# Editing a minibinder against a Paracoccus carboxymuconolactone decarboxylase family protein

Target sequence: MTPRMTDHMKRAEAGFKTLFALENTLKTGPLEPGLLHLVKLRASQINGCAFCIQMHVAEALRDGETQLRLHMLTAWRESSLYSERERAALAWTESLTRLSETGAPDQDWQLVEANFNPDERAWLSLAIGAINLWNRVQAGFRAPHATSLPEAKADAA

Starting binder, 77 residues: MSFYEQRLDLADRLEALARQNRLKDAVEEFRAFFEKQPGPYNQTMGPFFGIMLDAMGTAKAFLDAVDDFRAHVRLEQ

The site on this carboxymuconolactone decarboxylase family protein is mostly helical. Target Met9, Phe16, Phe20, Phe51, Met55 and Trp134 form a hydrophobic patch, bordered by the target's charged Glu13, Lys17, Lys27, Glu59 and Arg62 and its C-terminal stretch from Pro144. The binder meets it mainly through helices 3 and 4.

All structures and outcomes here are computed, so each ranking is a prediction rather than a measurement. The parent is the best design so far, and residues are the binder's unless marked as the target's.

## Step 1: Y41A+I51G

Y41A+I51G ranks far lower than the starting design and has no reliable placement on the target. In the parent, Tyr41 rests on target Pro144, His145 and Ala146, while Ile51 covers target Met9, Glu13, Phe16, Lys17 and Phe20. Both edits strip away packing surface, and glycine may loosen helix 3, but their effects cannot be separated.

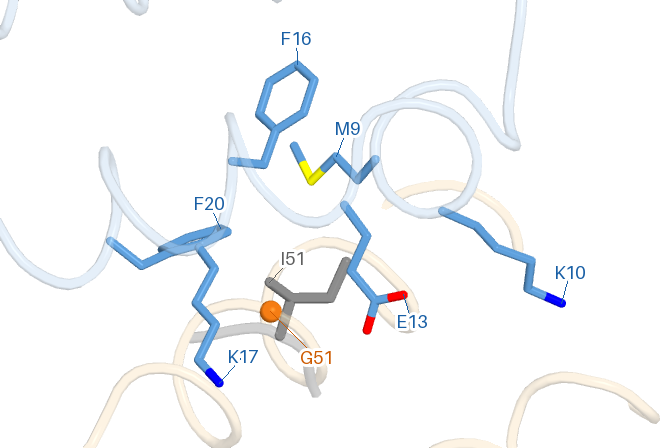
I51G near target Met9, Phe16 and Phe20, with the old side chain gray, the new one orange and target residues blue. Only one of the repeated predictions is pictured each time, with dashes for its possible hydrogen bonds; the text follows the consensus of the predictions, so the two can differ.

## Step 2: P47G+A71Q

P47G+A71Q also ranks far lower, leaving the binding mode uncertain. The parent's Pro47 touches target Lys10, and Ala71 in helix 4 sits against target Ala58 and Arg62. Glutamine may crowd that spot, or glycine may make helix 3 too flexible.

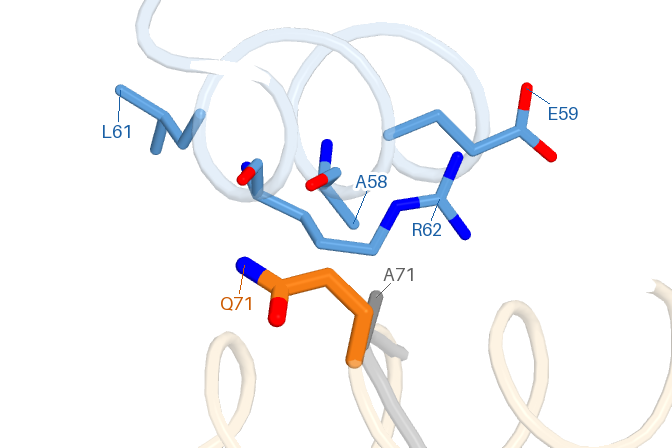
A71Q overlaid on the parent's pose, beside target Ala58 and Arg62.

## Step 3: T44V+M52K

T44V+M52K ranks higher and becomes the parent. In helix 3, Val44 replaces a hydroxyl with a methyl, keeping target Pro144 and adding target Thr6 and Phe51. Lys52 lies on target Phe20 as methionine does, but also forms a salt bridge with target Glu59, despite the nearby positive charge of target Lys27.

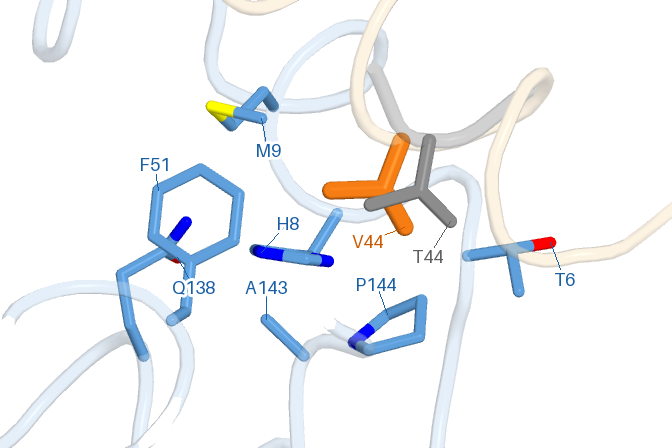
T44V among target Thr6, Phe51 and Pro144.

## Step 4: K52M

The reversal K52M ranks lower, so Lys52 stays. Methionine retains the contact with target Phe20 but cannot pair with target Glu59. Since Val44 is unchanged, this isolates a benefit of lysine, probably its salt bridge.

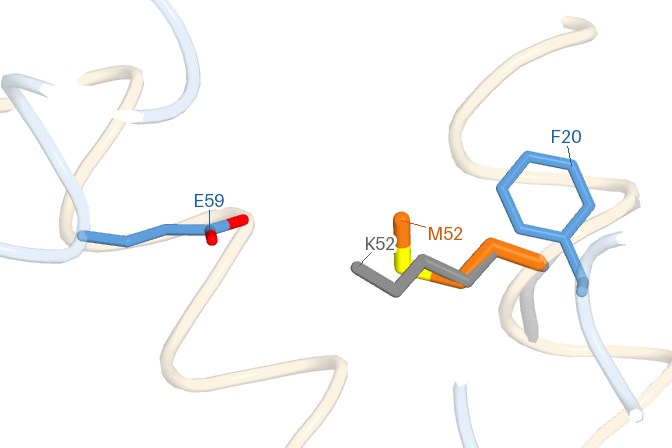
K52M beside target Phe20 and Glu59.

## Step 5: H72Q

With H72Q the design ranks higher, and the edit is kept. His72 in helix 4 presses against target Met55 and Ala58, whereas Gln72 only grazes that area. Elsewhere, Phe3 gains a backbone hydrogen bond to target Asp155. The local contacts do not explain the gain.

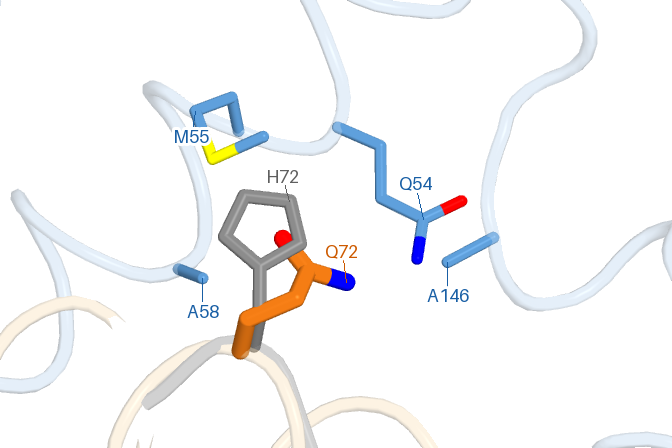
H72Q near target Gln54, Met55, Ala58 and Ala146.

## Step 6: Y41R+I51T

Y41R+I51T ranks lower. In this parent, Tyr41 lies along target Ala146, Leu149, Glu151 and Ala152, with a backbone hydrogen bond to that glutamate. Arg41 instead hydrogen-bonds to target Gln54 and the backbone of target Pro144. The smaller, polar Thr51 loses target Met9 and Glu13. The new bonds apparently do not offset the lost packing.

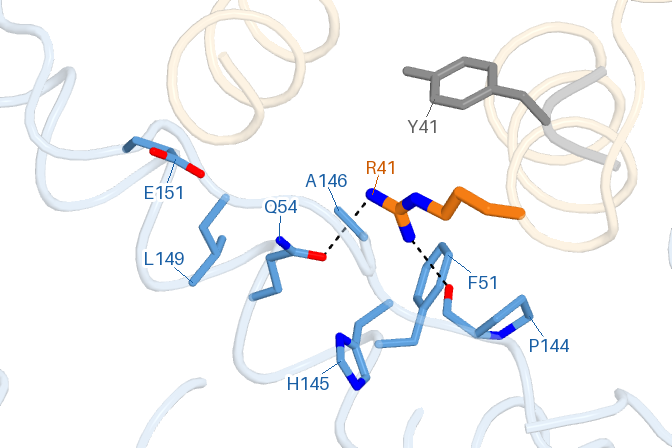
Y41R with target Gln54, Pro144, Leu149 and Glu151.

## Step 7: F3H+Y41M

The pair F3H+Y41M ranks lower than the parent. In helix 1, His3 gives up the contacts of Phe3 with target Glu151 and Asp155. Met41 settles on target Pro144 through Ala146, losing the residues farther along. Either edit could weaken the predicted hold on the target's tail.

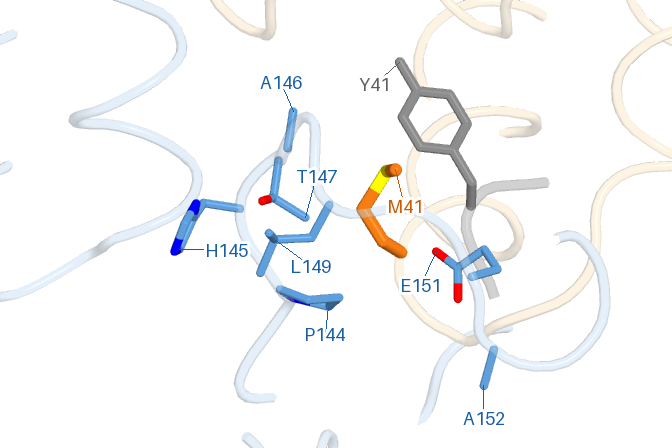
Y41M alongside target Pro144, Ala146, Leu149 and Glu151.

## Step 8: F48Y+I51T

Combining F48Y+I51T gives a lower rank. Tyr48 keeps the partners of Phe48 in the hydrophobic patch: target Met9, Phe20, Phe51, Met55 and Trp134. Thr51 again falls short of target Met9 and Glu13, making it the likelier cause.

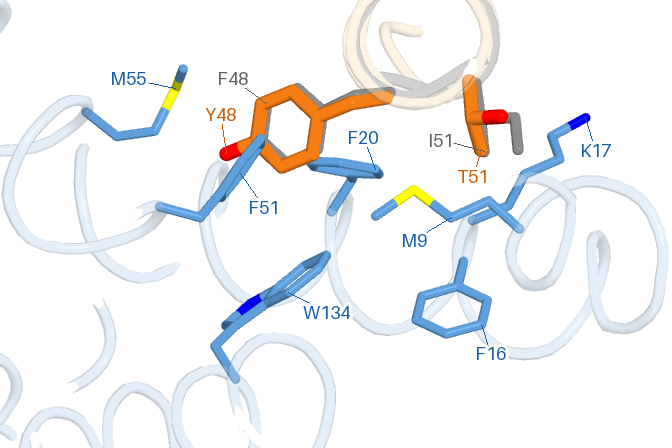
F48Y+I51T against target Met9, Phe16, Phe20, Phe51 and Trp134.

## Step 9: F48Y

Alone, F48Y ranks about level with the parent and is not carried forward. The ring keeps the same neighbours, so the added hydroxyl seems tolerated. This points to I51T as the cost in step 8.

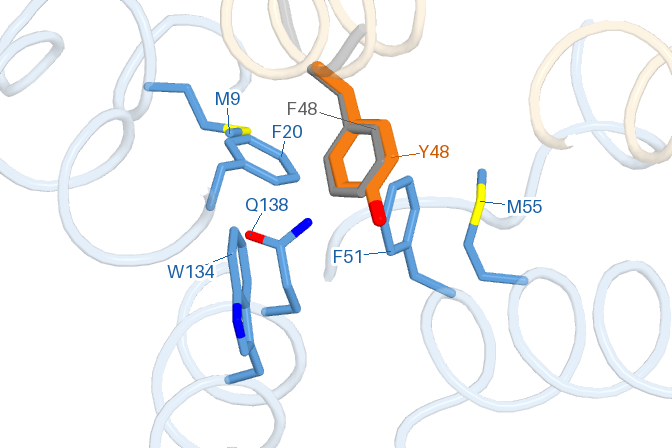
F48Y among target Met9, Phe20, Phe51, Met55 and Trp134.

## Step 10: R31K+M56T

R31K+M56T ranks far lower, and no dependable complex emerges. The parent's Arg31 in helix 2 pairs with target Glu13, and Met56 in a loop leans on target Phe20 and Asn24. Lysine preserves the charge with less reach, while threonine is shorter and more polar than methionine. Either change could be responsible.

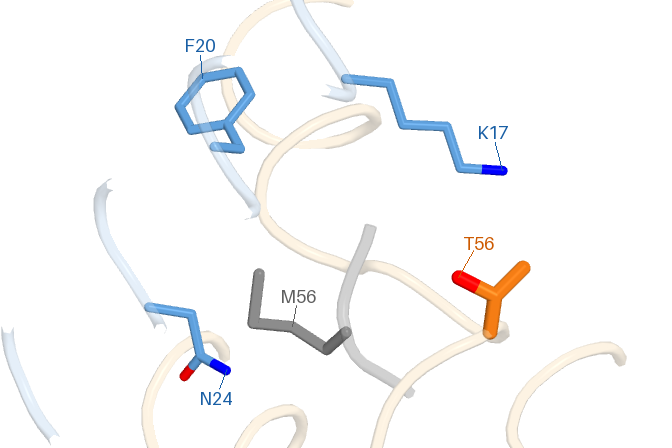
M56T overlaid on the parent's pose, near target Lys17, Phe20 and Asn24.

## Step 11: Y41F+F48Q

With Y41F+F48Q the design ranks far lower. The binder shifts position, Phe41 makes no lasting contact, and Gln48 retains only target Met9. A polar amide plausibly suits the hydrophobic patch poorly, though losing the Tyr41 hydroxyl may contribute.

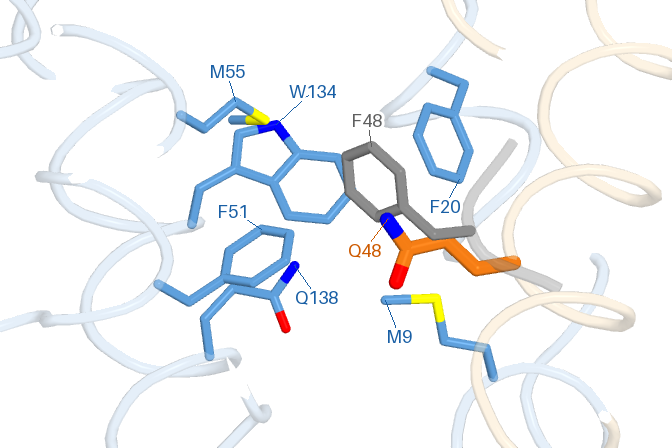
F48Q with target Met9, Phe20, Phe51 and Met55.

## Step 12: Q43E+G57D

Q43E+G57D ranks higher, and both edits pass into the parent. Like the glutamine it replaces, Glu43 in helix 3 only brushes target Thr6, and loop position 57 has no consistent partner before or after. Gln72 gains target Met55 while Val44 loses target Phe51. Both edits add negative charge, but the contacts offer no clear explanation.

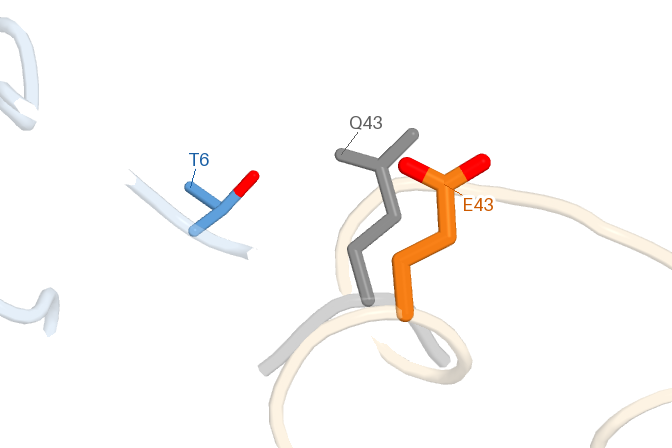
Q43E beside target Thr6.

## Step 13: M1H+K52I

M1H+K52I ranks far lower and cannot be placed with confidence. Met1 has no regular target partner in the parent, so suspicion falls on Ile52, which cannot form the salt bridge to target Glu59. That agrees with step 4, although K52I is not tested alone.

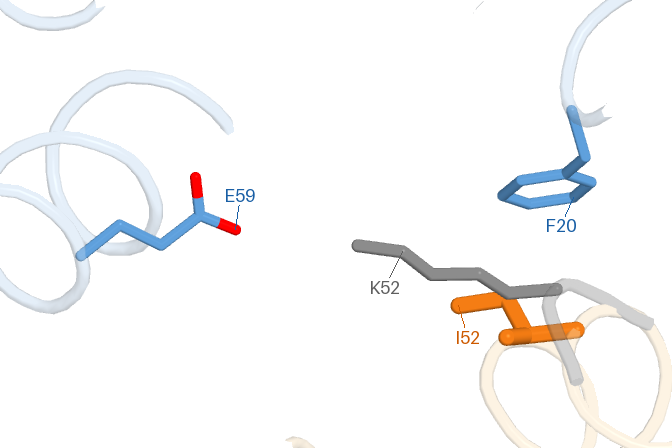
K52I near target Phe20 and Glu59.

## Step 14: A61K+D67P

A far lower rank follows A61K+D67P, both in helix 4. Lys61 makes fuller contact with target Asn24 than alanine does, but Pro67 loses the backbone hydrogen bond from Asp67 to target Arg62. Proline lacks a backbone amide hydrogen and may distort the helix, though the added positive charge could also matter.

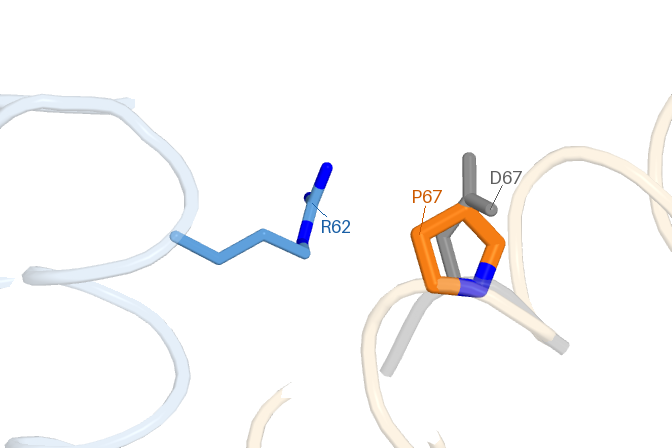
D67P next to target Arg62.

## Step 15: Q6S+I51E

Q6S+I51E ranks far lower, with no trustworthy docked arrangement. Gln6 in helix 1 makes no persistent target contact in the parent. Glu51 is the likelier problem, since it would put a negative charge against target Phe16 and Phe20, close to target Glu13.

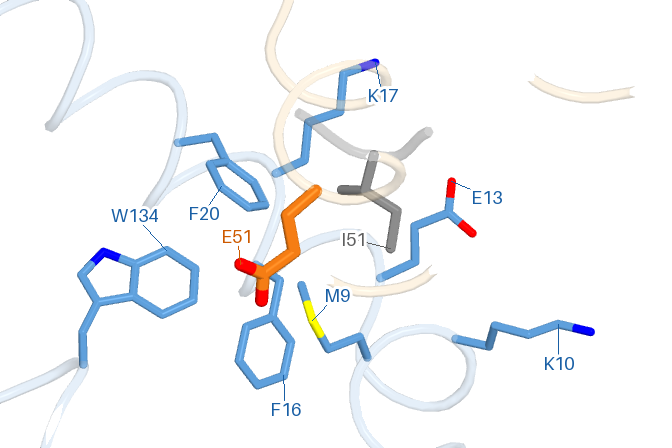
I51E overlaid on the parent's pose, among target Glu13, Phe16, Lys17 and Phe20.

## Step 16: F48I

The single edit F48I ranks far lower. Ile48 still reaches target Met9 and Phe51 but loses target Phe20 and Met55. Hydrophobicity alone appears insufficient: since tyrosine is tolerated, the patch seems to need a broad aromatic ring.

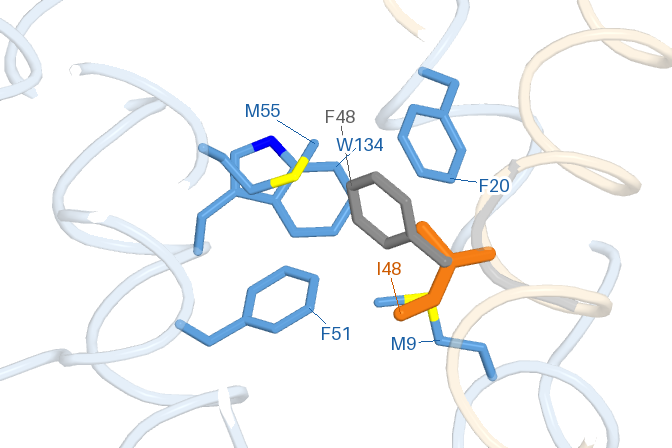
F48I amid target Met9, Phe20, Phe51 and Met55.

## T44V+M52K+H72Q+Q43E+G57D

The best design is the one from step 12. It carries these five edits, ranks far higher than the start and has a confidently predicted interface.

Final sequence: MSFYEQRLDLADRLEALARQNRLKDAVEEFRAFFEKQPGPYNEVMGPFFGIKLDAMDTAKAFLDAVDDFRAQVRLEQ

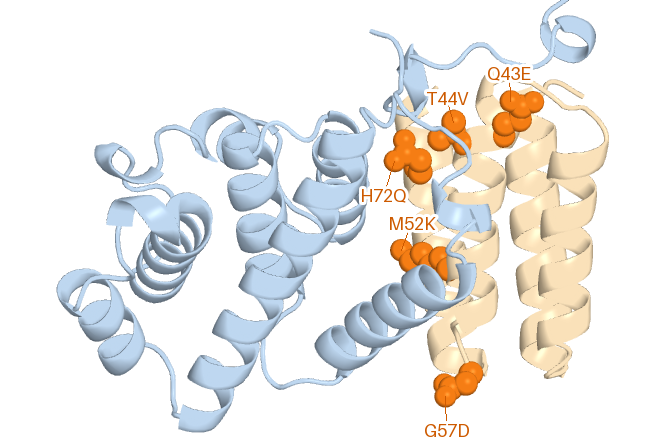
The whole final complex, with the target pale blue, the binder pale orange and side chains that differ from the start as orange spheres.

## What this target wants from a binder

The predictions favor a hydrophobic centre on helix 3: an aromatic ring at 48 spanning target Met9, Phe20, Phe51 and Met55, and isoleucine at 51 against target Phe16 and its neighbours. Beside them, lysine at 52 can both lie on target Phe20 and pair with target Glu59.

Around that centre, they favor Gln72 and support keeping Tyr41 against the target's tail, although Tyr41 is only ever replaced alongside another edit. Val44, Glu43 and Asp57 arrive in favorable pairs, with their individual worth unknown. In the final model, Arg31, Asp54, Asp64 and Asp68 complement the target's charged rim.

The predictions disfavor a nonaromatic residue at 48, a tiny, polar or charged one at 51, and an uncharged one at 52. Paired edits also suggest caution with proline in helix 4, glycine at 47, extra bulk at 71, and shorter side chains at 31 and 56.